Nanobody edits against Opisthorchis viverrini glycolipid transfer protein

Target, glycolipid transfer protein: MEDALKVSNAVRDLNATHLRDMLQQEQTLHLSKKDSSGSVGLLWLKRTYEFLIRTLWHLSQSTSADSMYDIIIKAYDETLTKHHNRLMRHTFKLILHSLPKRSAFIKKLAYDHDGCERQVLSGAANCVKMLQPIVAKLNELLLEFQLEDIS

Starting nanobody (each chain numbered sequentially): QVQLQESGGGLVQAGGSLRLSCAASERIDSFLVMGWFRQAPGREREFLAQIIIRLGITYYAESVKDRTTISRDNAKNTVYLEMNNLNADDTGIYFCAAVRSLFSNPRGEYAYWGQGTQVTVSS

In silico complex, binder last:
Amino acid sequence: MEDALKVSNAVRDLNATHLRDMLQQEQTLHLSKKDSSGSVGLLWLKRTYEFLIRTLWHLSQSTSADSMYDIIIKAYDETLTKHHNRLMRHTFKLILHSLPKRSAFIKKLAYDHDGCERQVLSGAANCVKMLQPIVAKLNELLLEFQLEDIS
Amino acid sequence: QVQLQESGGGLVQAGGSLRLSCAASERIDSFLVMGWFRQAPGREREFLAQIIIRLGITYYAESVKDRTTISRDNAKNTVYLEMNNLNADDTGIYFCAAVRSLFSNPRGEYAYWGQGTQVTVSS
């Protein structure tokens, strides 16, 4: 907990200073929309964390009646679906059909330790609480530079 | 610099078969998906088939699924398209393409393309 908070805080402080400078430089040089740019990279990192946060949230609220497919597809529909075309949405769903059962997934999150479901779900919810402010700050920064409207 | 090179095109008799190869300049398991498209004269490029490289899971356009097979050979960094029972409507330029990832740049799209190989089906 404390070490993860230290890393999160250090990344936030460093990110605010260096990330703003990078975004400004790329915008001034008209590089922001290049696929190889740090701007596009940061945008997709933020979008990926938005998906991760929603996945962890739905996992934390889930029961044995839920499949990993159901958990992840909810998160996908809330975050990344609008950024993917129909073929890639279908591709993602095919990948989801290869996922292990929920119980096997939870066991892997517990380093193959049995009987840890409650701790895993609580840990997922705590990760959401720690990550949401960081991702919100990233989103505000990207909006400031008008980058969330690049698809 | 990713390079995709198609081969195996040419003139084919109606009712015949084709087998196209796509050689990649890097390991194909660095891509999420590789696929095949074609473009007939005067028409838009159309999707034919794709394969999720690491899982081996395939997906086909409905119009060709009953006579088409996509496969991969990781050791040769190559993806193949086989199509049977060809007809004149199958004439066109066949392209190999790849998707790197759904979650990083470039994402959610076929961003790497070969130059294409001509397939002409004669009666």

All structures were predicted, and effects on binding were computed from their interfaces rather than measured.

Trial 1. I52->W and Y59->P changed the binder's CDR2, where I52 had packed against target T91 and I95, and Y59 against target L87 and H90. The modelled interface deteriorated sharply, and the starting design remained the parent. No reliable pose emerged. Tryptophan may have crowded the target helix, or proline may have distorted the binder's backbone.

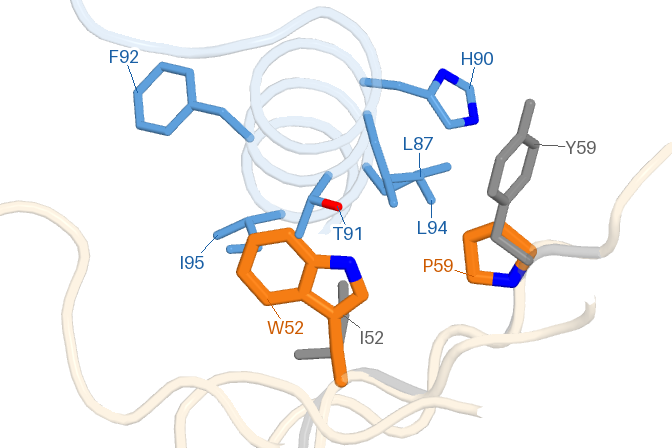
I52->W and Y59->P laid onto the parent's pose near target L87, H90, T91 and I95, with old side chains gray, new ones orange and target residues blue. In every panel, a dashed line is a polar contact in that particular model; some don't hold up in repeat predictions, and the text doesn't count them.

Trial 2. F103->L and R107->N were made in CDR3. F103 had touched target F51, L80 and F92, its backbone hydrogen-bonded to T48; R107 had touched target W44 and bonded to the V40 backbone. The modelled interface held level, and neither edit was kept. L103 only grazed the target, while N107 retained target W44 and bonded to the H83 backbone, perhaps offsetting the lost packing.

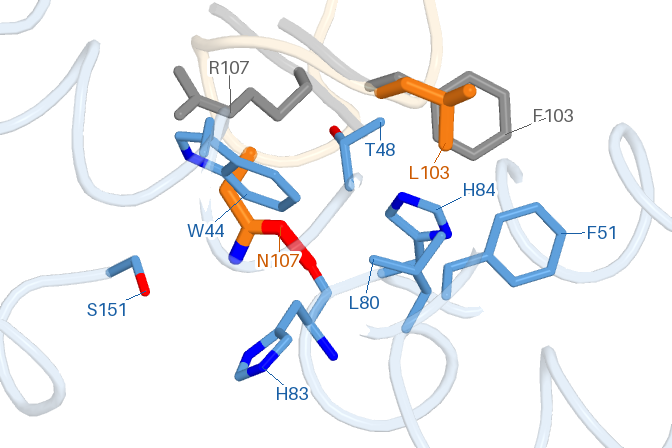
F103->L and R107->N with target W44, F51, L80 and H83.

Trial 3. F103->A removed the ring lying against target F51, L80 and F92, and Y110->S replaced a CDR3 tyrosine that skimmed target L87 and M88. A large deterioration followed. The binder could not be placed with confidence, and losing either aromatic side chain could have been responsible.

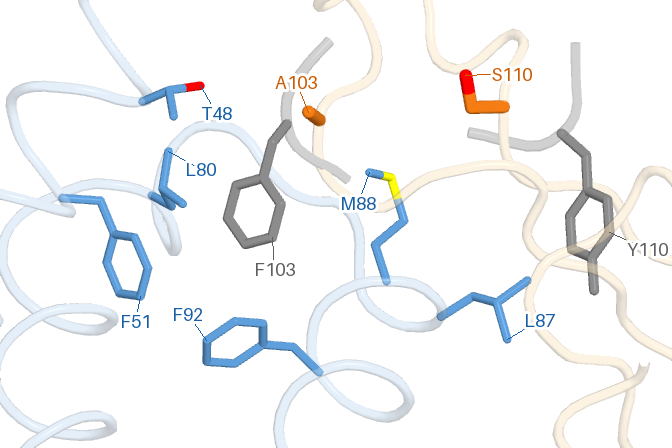
F103->A and Y110->S with target F51, L80, L87 and M88.

Trial 4. Y59->N and Y110->M replaced the tyrosines resting on target L87 and H90 and brushing target L87 and M88, respectively. The modelled interface deteriorated greatly. In a shifted pose, N59 met target L94, M110 had no stable contact, and binder R107 traded target W44 for a salt bridge to D35. One or both tyrosines probably helped set the binder's orientation.

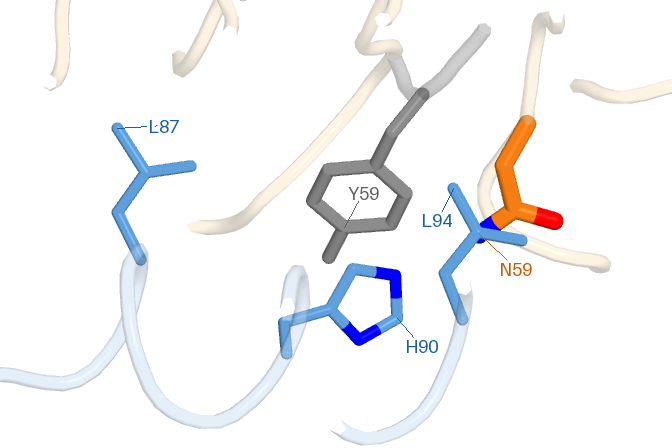
Y59->N with target L87, H90 and L94.

Trial 5. N105->R and P106->G altered CDR3. N105 had touched target D35 and V40 and hydrogen-bonded to the D35 backbone, whereas P106 had no steady partner. The modelled interface was essentially unchanged, so the parent stayed. R105 kept those contacts and added a salt bridge to target D3, a gain possibly cancelled by lost packing on target F92 and L94.

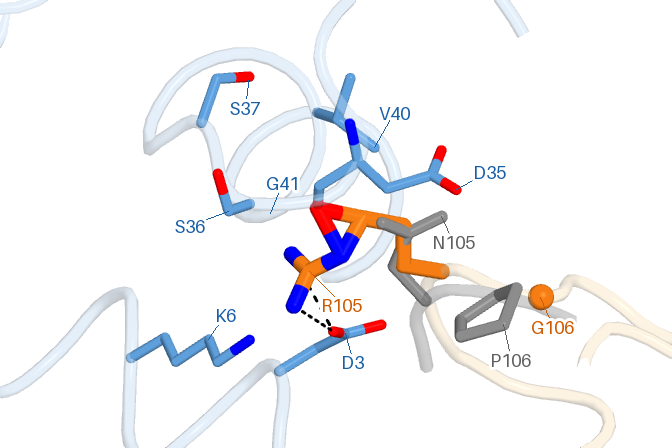
N105->R and P106->G with target D3, D35 and V40.

Trial 6. I57->W enlarged a CDR2 residue touching target L94, and F103->Y added a hydroxyl to the ring facing target F51, L80 and F92. Together they made the modelled interface much poorer. W57 additionally reached target H97 and S98, while Y103 gained packing on target T48 but lost F92. A hydroxyl may be costly in this nonpolar patch, though the bulky tryptophan could equally have been the cause.

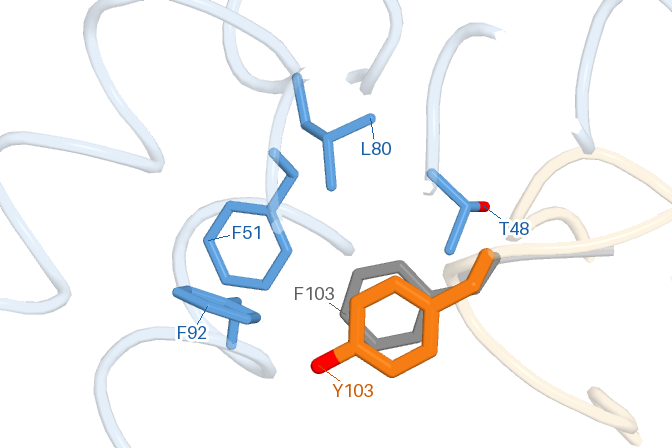
F103->Y with target T48, F51, L80 and F92.

Trial 7. L102->V was paired with Y110->R in CDR3. L102 had lain against target H84, M88 and F92, its backbone bonded to H84; Y110 had lightly touched target L87 and M88. The deterioration was severe, leaving no dependable pose. Valine's shorter reach or a charge beside nonpolar residues might explain it.

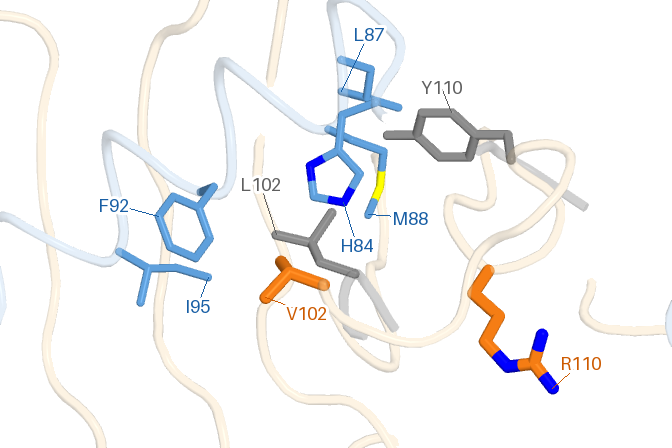
L102->V and Y110->R with target H84, L87, M88 and F92.

Trial 8. N105->V replaced the asparagine at target D35 and V40, and G108->K replaced a CDR3 glycine that grazed target H84, N85 and M88. The modelled interface improved, and this variant became the parent. V105 packed against target W44 and M88. K108 touched target H83, hydrogen-bonded to the K82 backbone, and bonded through its own backbone to N85. Binder R107 gained a salt bridge to target D35, although binder F103 lost its bond to target T48 and its packing on F92. The loop seemed to have resettled with valine on a nonpolar surface, but the edits were not separated here.

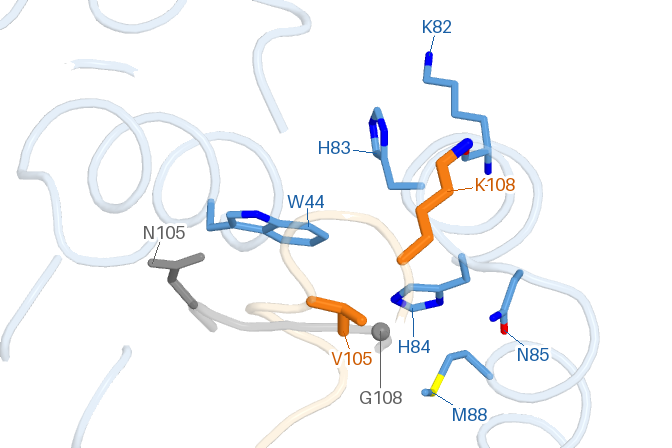
N105->V and G108->K with target W44, K82, H83, N85 and M88, the old binder laid onto the new pose.

Trial 9. S104->F changed a CDR3 serine that had scarcely reached target W44. This edit improved the modelled interface and was carried forward. F104 lay against target V40 and W44, probably burying hydrophobic surface that the small, polar serine had left open.

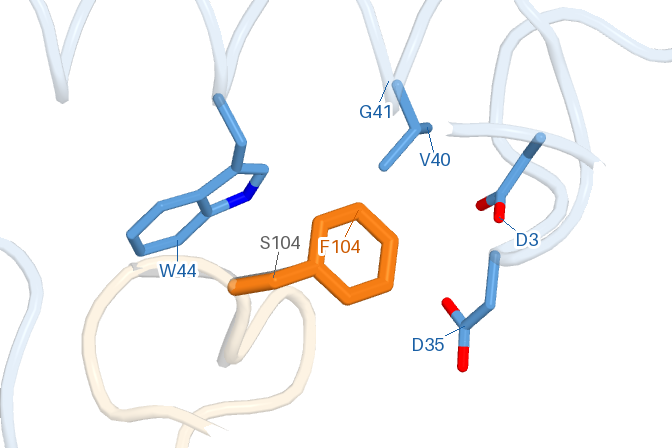
S104->F with target V40, G41 and W44.

Trial 10. F104->D put an acid in place of the ring on target V40 and W44. The modelled interface deteriorated steeply. D104 made only glancing contact with target W44, and binder V105 lost target W44 and M88. A carboxylate likely suited this nonpolar surface poorly, and nearby target D35 may have repelled it.

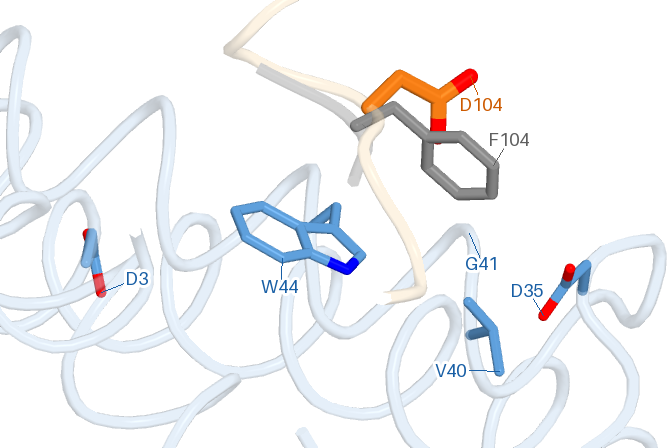
F104->D with target D35, V40 and W44.

Trial 11. V33->L in CDR1 and V99->L in CDR3 lengthened two valines. V33 had just brushed target T91, and V99 had no steady contact in this parent. The result was an improved modelled interface, and both edits entered the parent. L33 packed against target T91, L99 grazed target M88, and binder L102 regained packing on target H84, while binder Y110 eased off target L87. The extra reach of either leucine may have filled a gap.

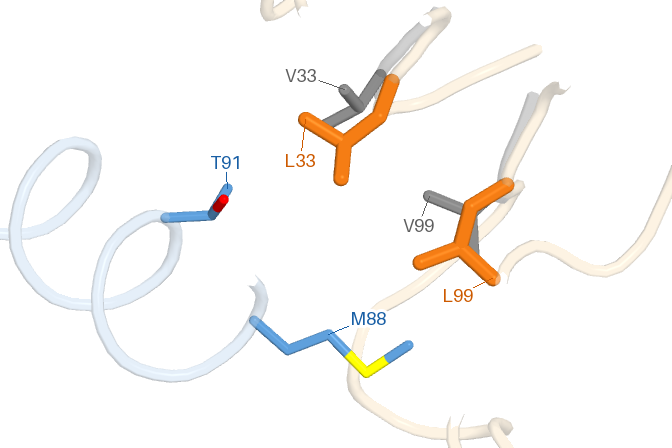
V33->L and V99->L with target M88 and T91.

Trial 12. Y59->S shortened the side chain on target L87 and H90, and P106->Y replaced a proline now resting on target D35 and V40. The modelled interface fared far worse. S59 merely skimmed target H90 and L94, as Y106 did target V40 and W44. Looser packing at either site, or loss of proline's rigidity, was a plausible cause.

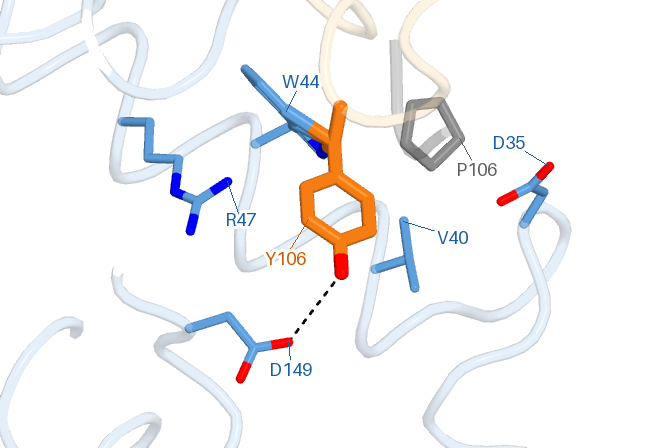
P106->Y with target D35, V40 and W44.

Trial 13. V105->N and K108->G restored two starting residues. V105 had contacted target W44 and M88, and K108 target K82, H83 and N85. The modelled interface deteriorated heavily. N105 made only faint contacts, and G108 kept backbone bonding to target N85 but lost K82 and H83. Binder F104 also left target V40, suggesting that these loop residues positioned one another.

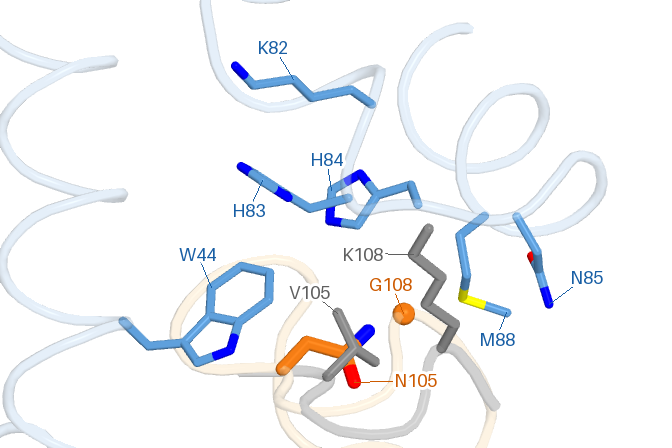
V105->N and K108->G with target W44, K82, H83, N85 and M88.

Trial 14. Y110->A trimmed the tyrosine at the fringe of target L87 and M88. On its own, it caused a large deterioration, and no pose was predicted with confidence. The tyrosine's sparse contacts did not explain this; it may have supported the shape of CDR3, which would also fit the serine, methionine and arginine variants.

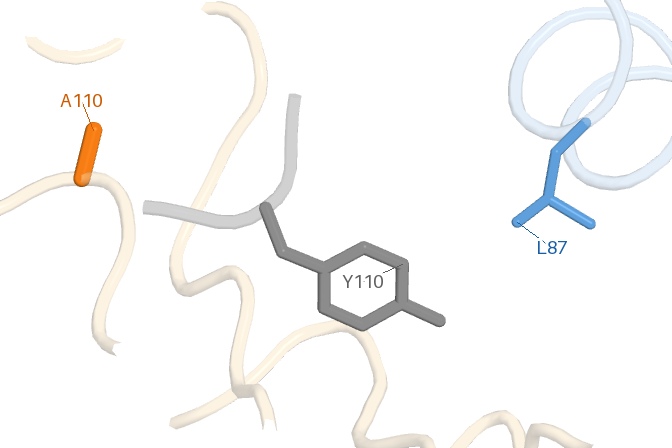
Y110->A laid onto the parent's pose beside target L87.

Trial 15. V105->N replaced the valine on target W44 and M88, this time leaving binder K108 in place. The modelled interface deteriorated sharply. N105 held target W44 but not M88, and binder F104 again lost target V40. This isolated the valine's importance in this parent, probably as a nonpolar link between target W44 and M88.

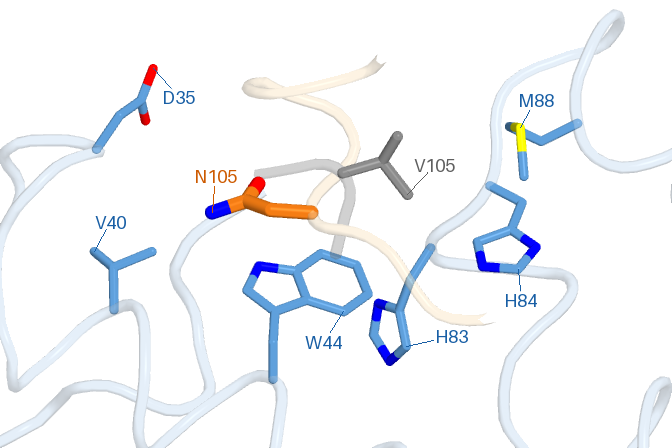
V105->N with target V40, W44 and M88.

Trial 16. L102->H changed the leucine on target H84, M88 and F92, and V105->I extended the valine on target W44 and M88. A much poorer modelled interface resulted. The pose shifted: H102 hardly reached target T48, while I105 met target F51, L80 and F92, displacing binder F103. Histidine's polarity or isoleucine's bulk may have pushed the loop out of register.

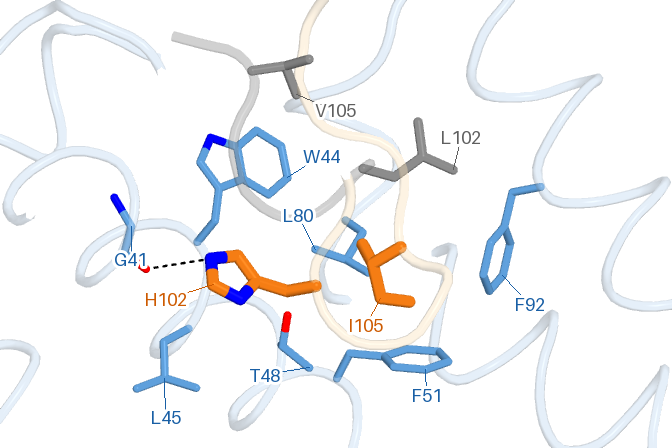
L102->H and V105->I with target T48, F51, L80 and F92, the old binder laid onto the new pose.

Trial 17. F103->S removed the ring contacting target T48, F51 and L80. The modelled interface deteriorated, plainly but not drastically. S103 only brushed target W44 and T48, and binder I52 lost target I95. Serine presumably left the hydrophobic patch uncovered.

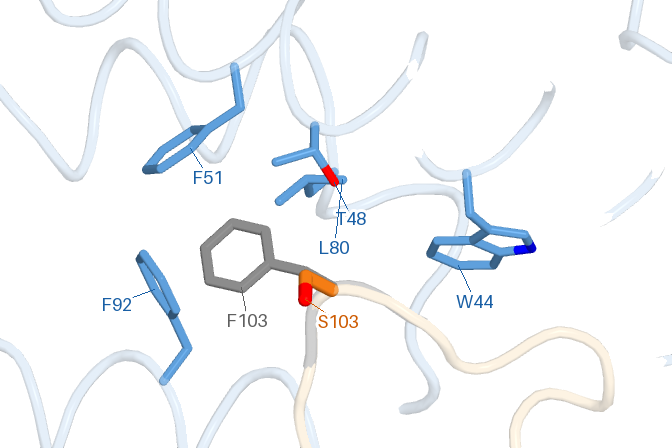
F103->S with target W44, T48, F51 and L80.

Trial 18. P106->G and R107->Y replaced the proline on target D35 and V40 and the arginine salt-bridged to target D35. The modelled interface deteriorated greatly. Both new residues made only marginal contact, the salt bridge vanished, and binder F104 and V105 came off target W44. Lost charge pairing or a more flexible loop could account for it, although other edits at these positions had been tolerated in the starting design.

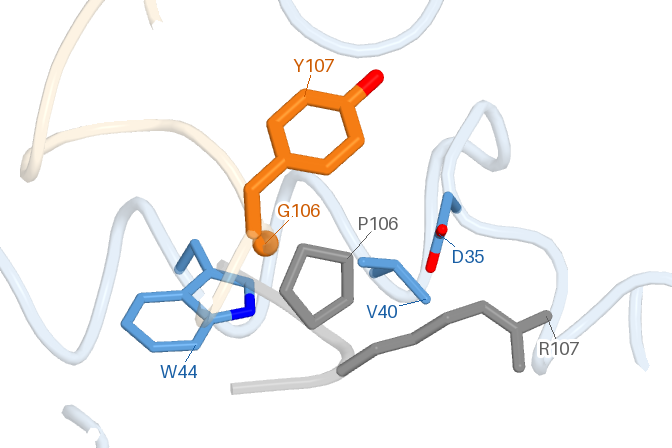
P106->G and R107->Y with target D35, V40 and W44.

The best design came from trial 11 and carried V33->L, V99->L, S104->F, N105->V and G108->K. Its modelled interface was confidently predicted and greatly improved over the start.

Final nanobody: QVQLQESGGGLVQAGGSLRLSCAASERIDSFLLMGWFRQAPGREREFLAQIIIRLGITYYAESVKDRTTISRDNAKNTVYLEMNNLNADDTGIYFCAALRSLFFVPRKEYAYWGQGTQVTVSS

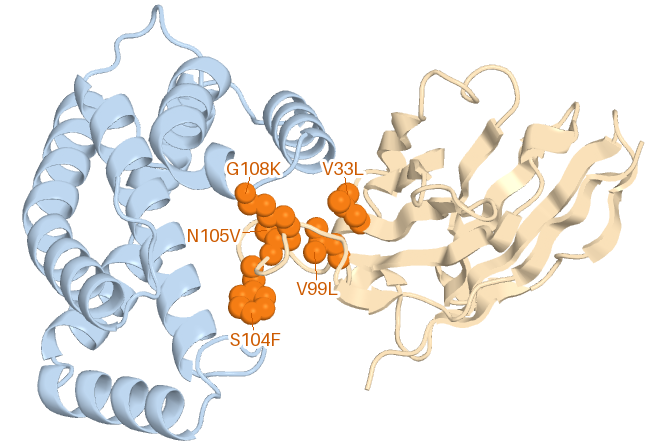
The whole final complex, with the target pale blue, the binder pale orange and side chains that differ from the start as orange spheres.

Against this target, the predictions favor a hydrophobic stretch in CDR3: L102 on target H84, M88 and F92, F103 on target F51 and L80, F104 on target V40 and W44, and V105 between target W44 and M88. Single edits support phenylalanine at 103 and 104 and valine at 105, though leucine at 103 was tolerated in one pair. Paired edits suggest following this stretch with a rigid P106 and the basic R107 and K108, which meet target D35 and the target's K82 to N85 segment.

Along the target helix from L87 to I95, the favored model uses nonpolar or aromatic side chains at binder L32, L33, F47, I52 and Y59, plus a hydrogen bond from binder Q50 to target T91, although none of these was edited alone. The predictions also favor keeping binder Y110 despite its light contact. They disfavor small polar or acidic replacements at binder positions 103 to 105 and, less certainly because those edits were paired, replacing binder Y59 or L102.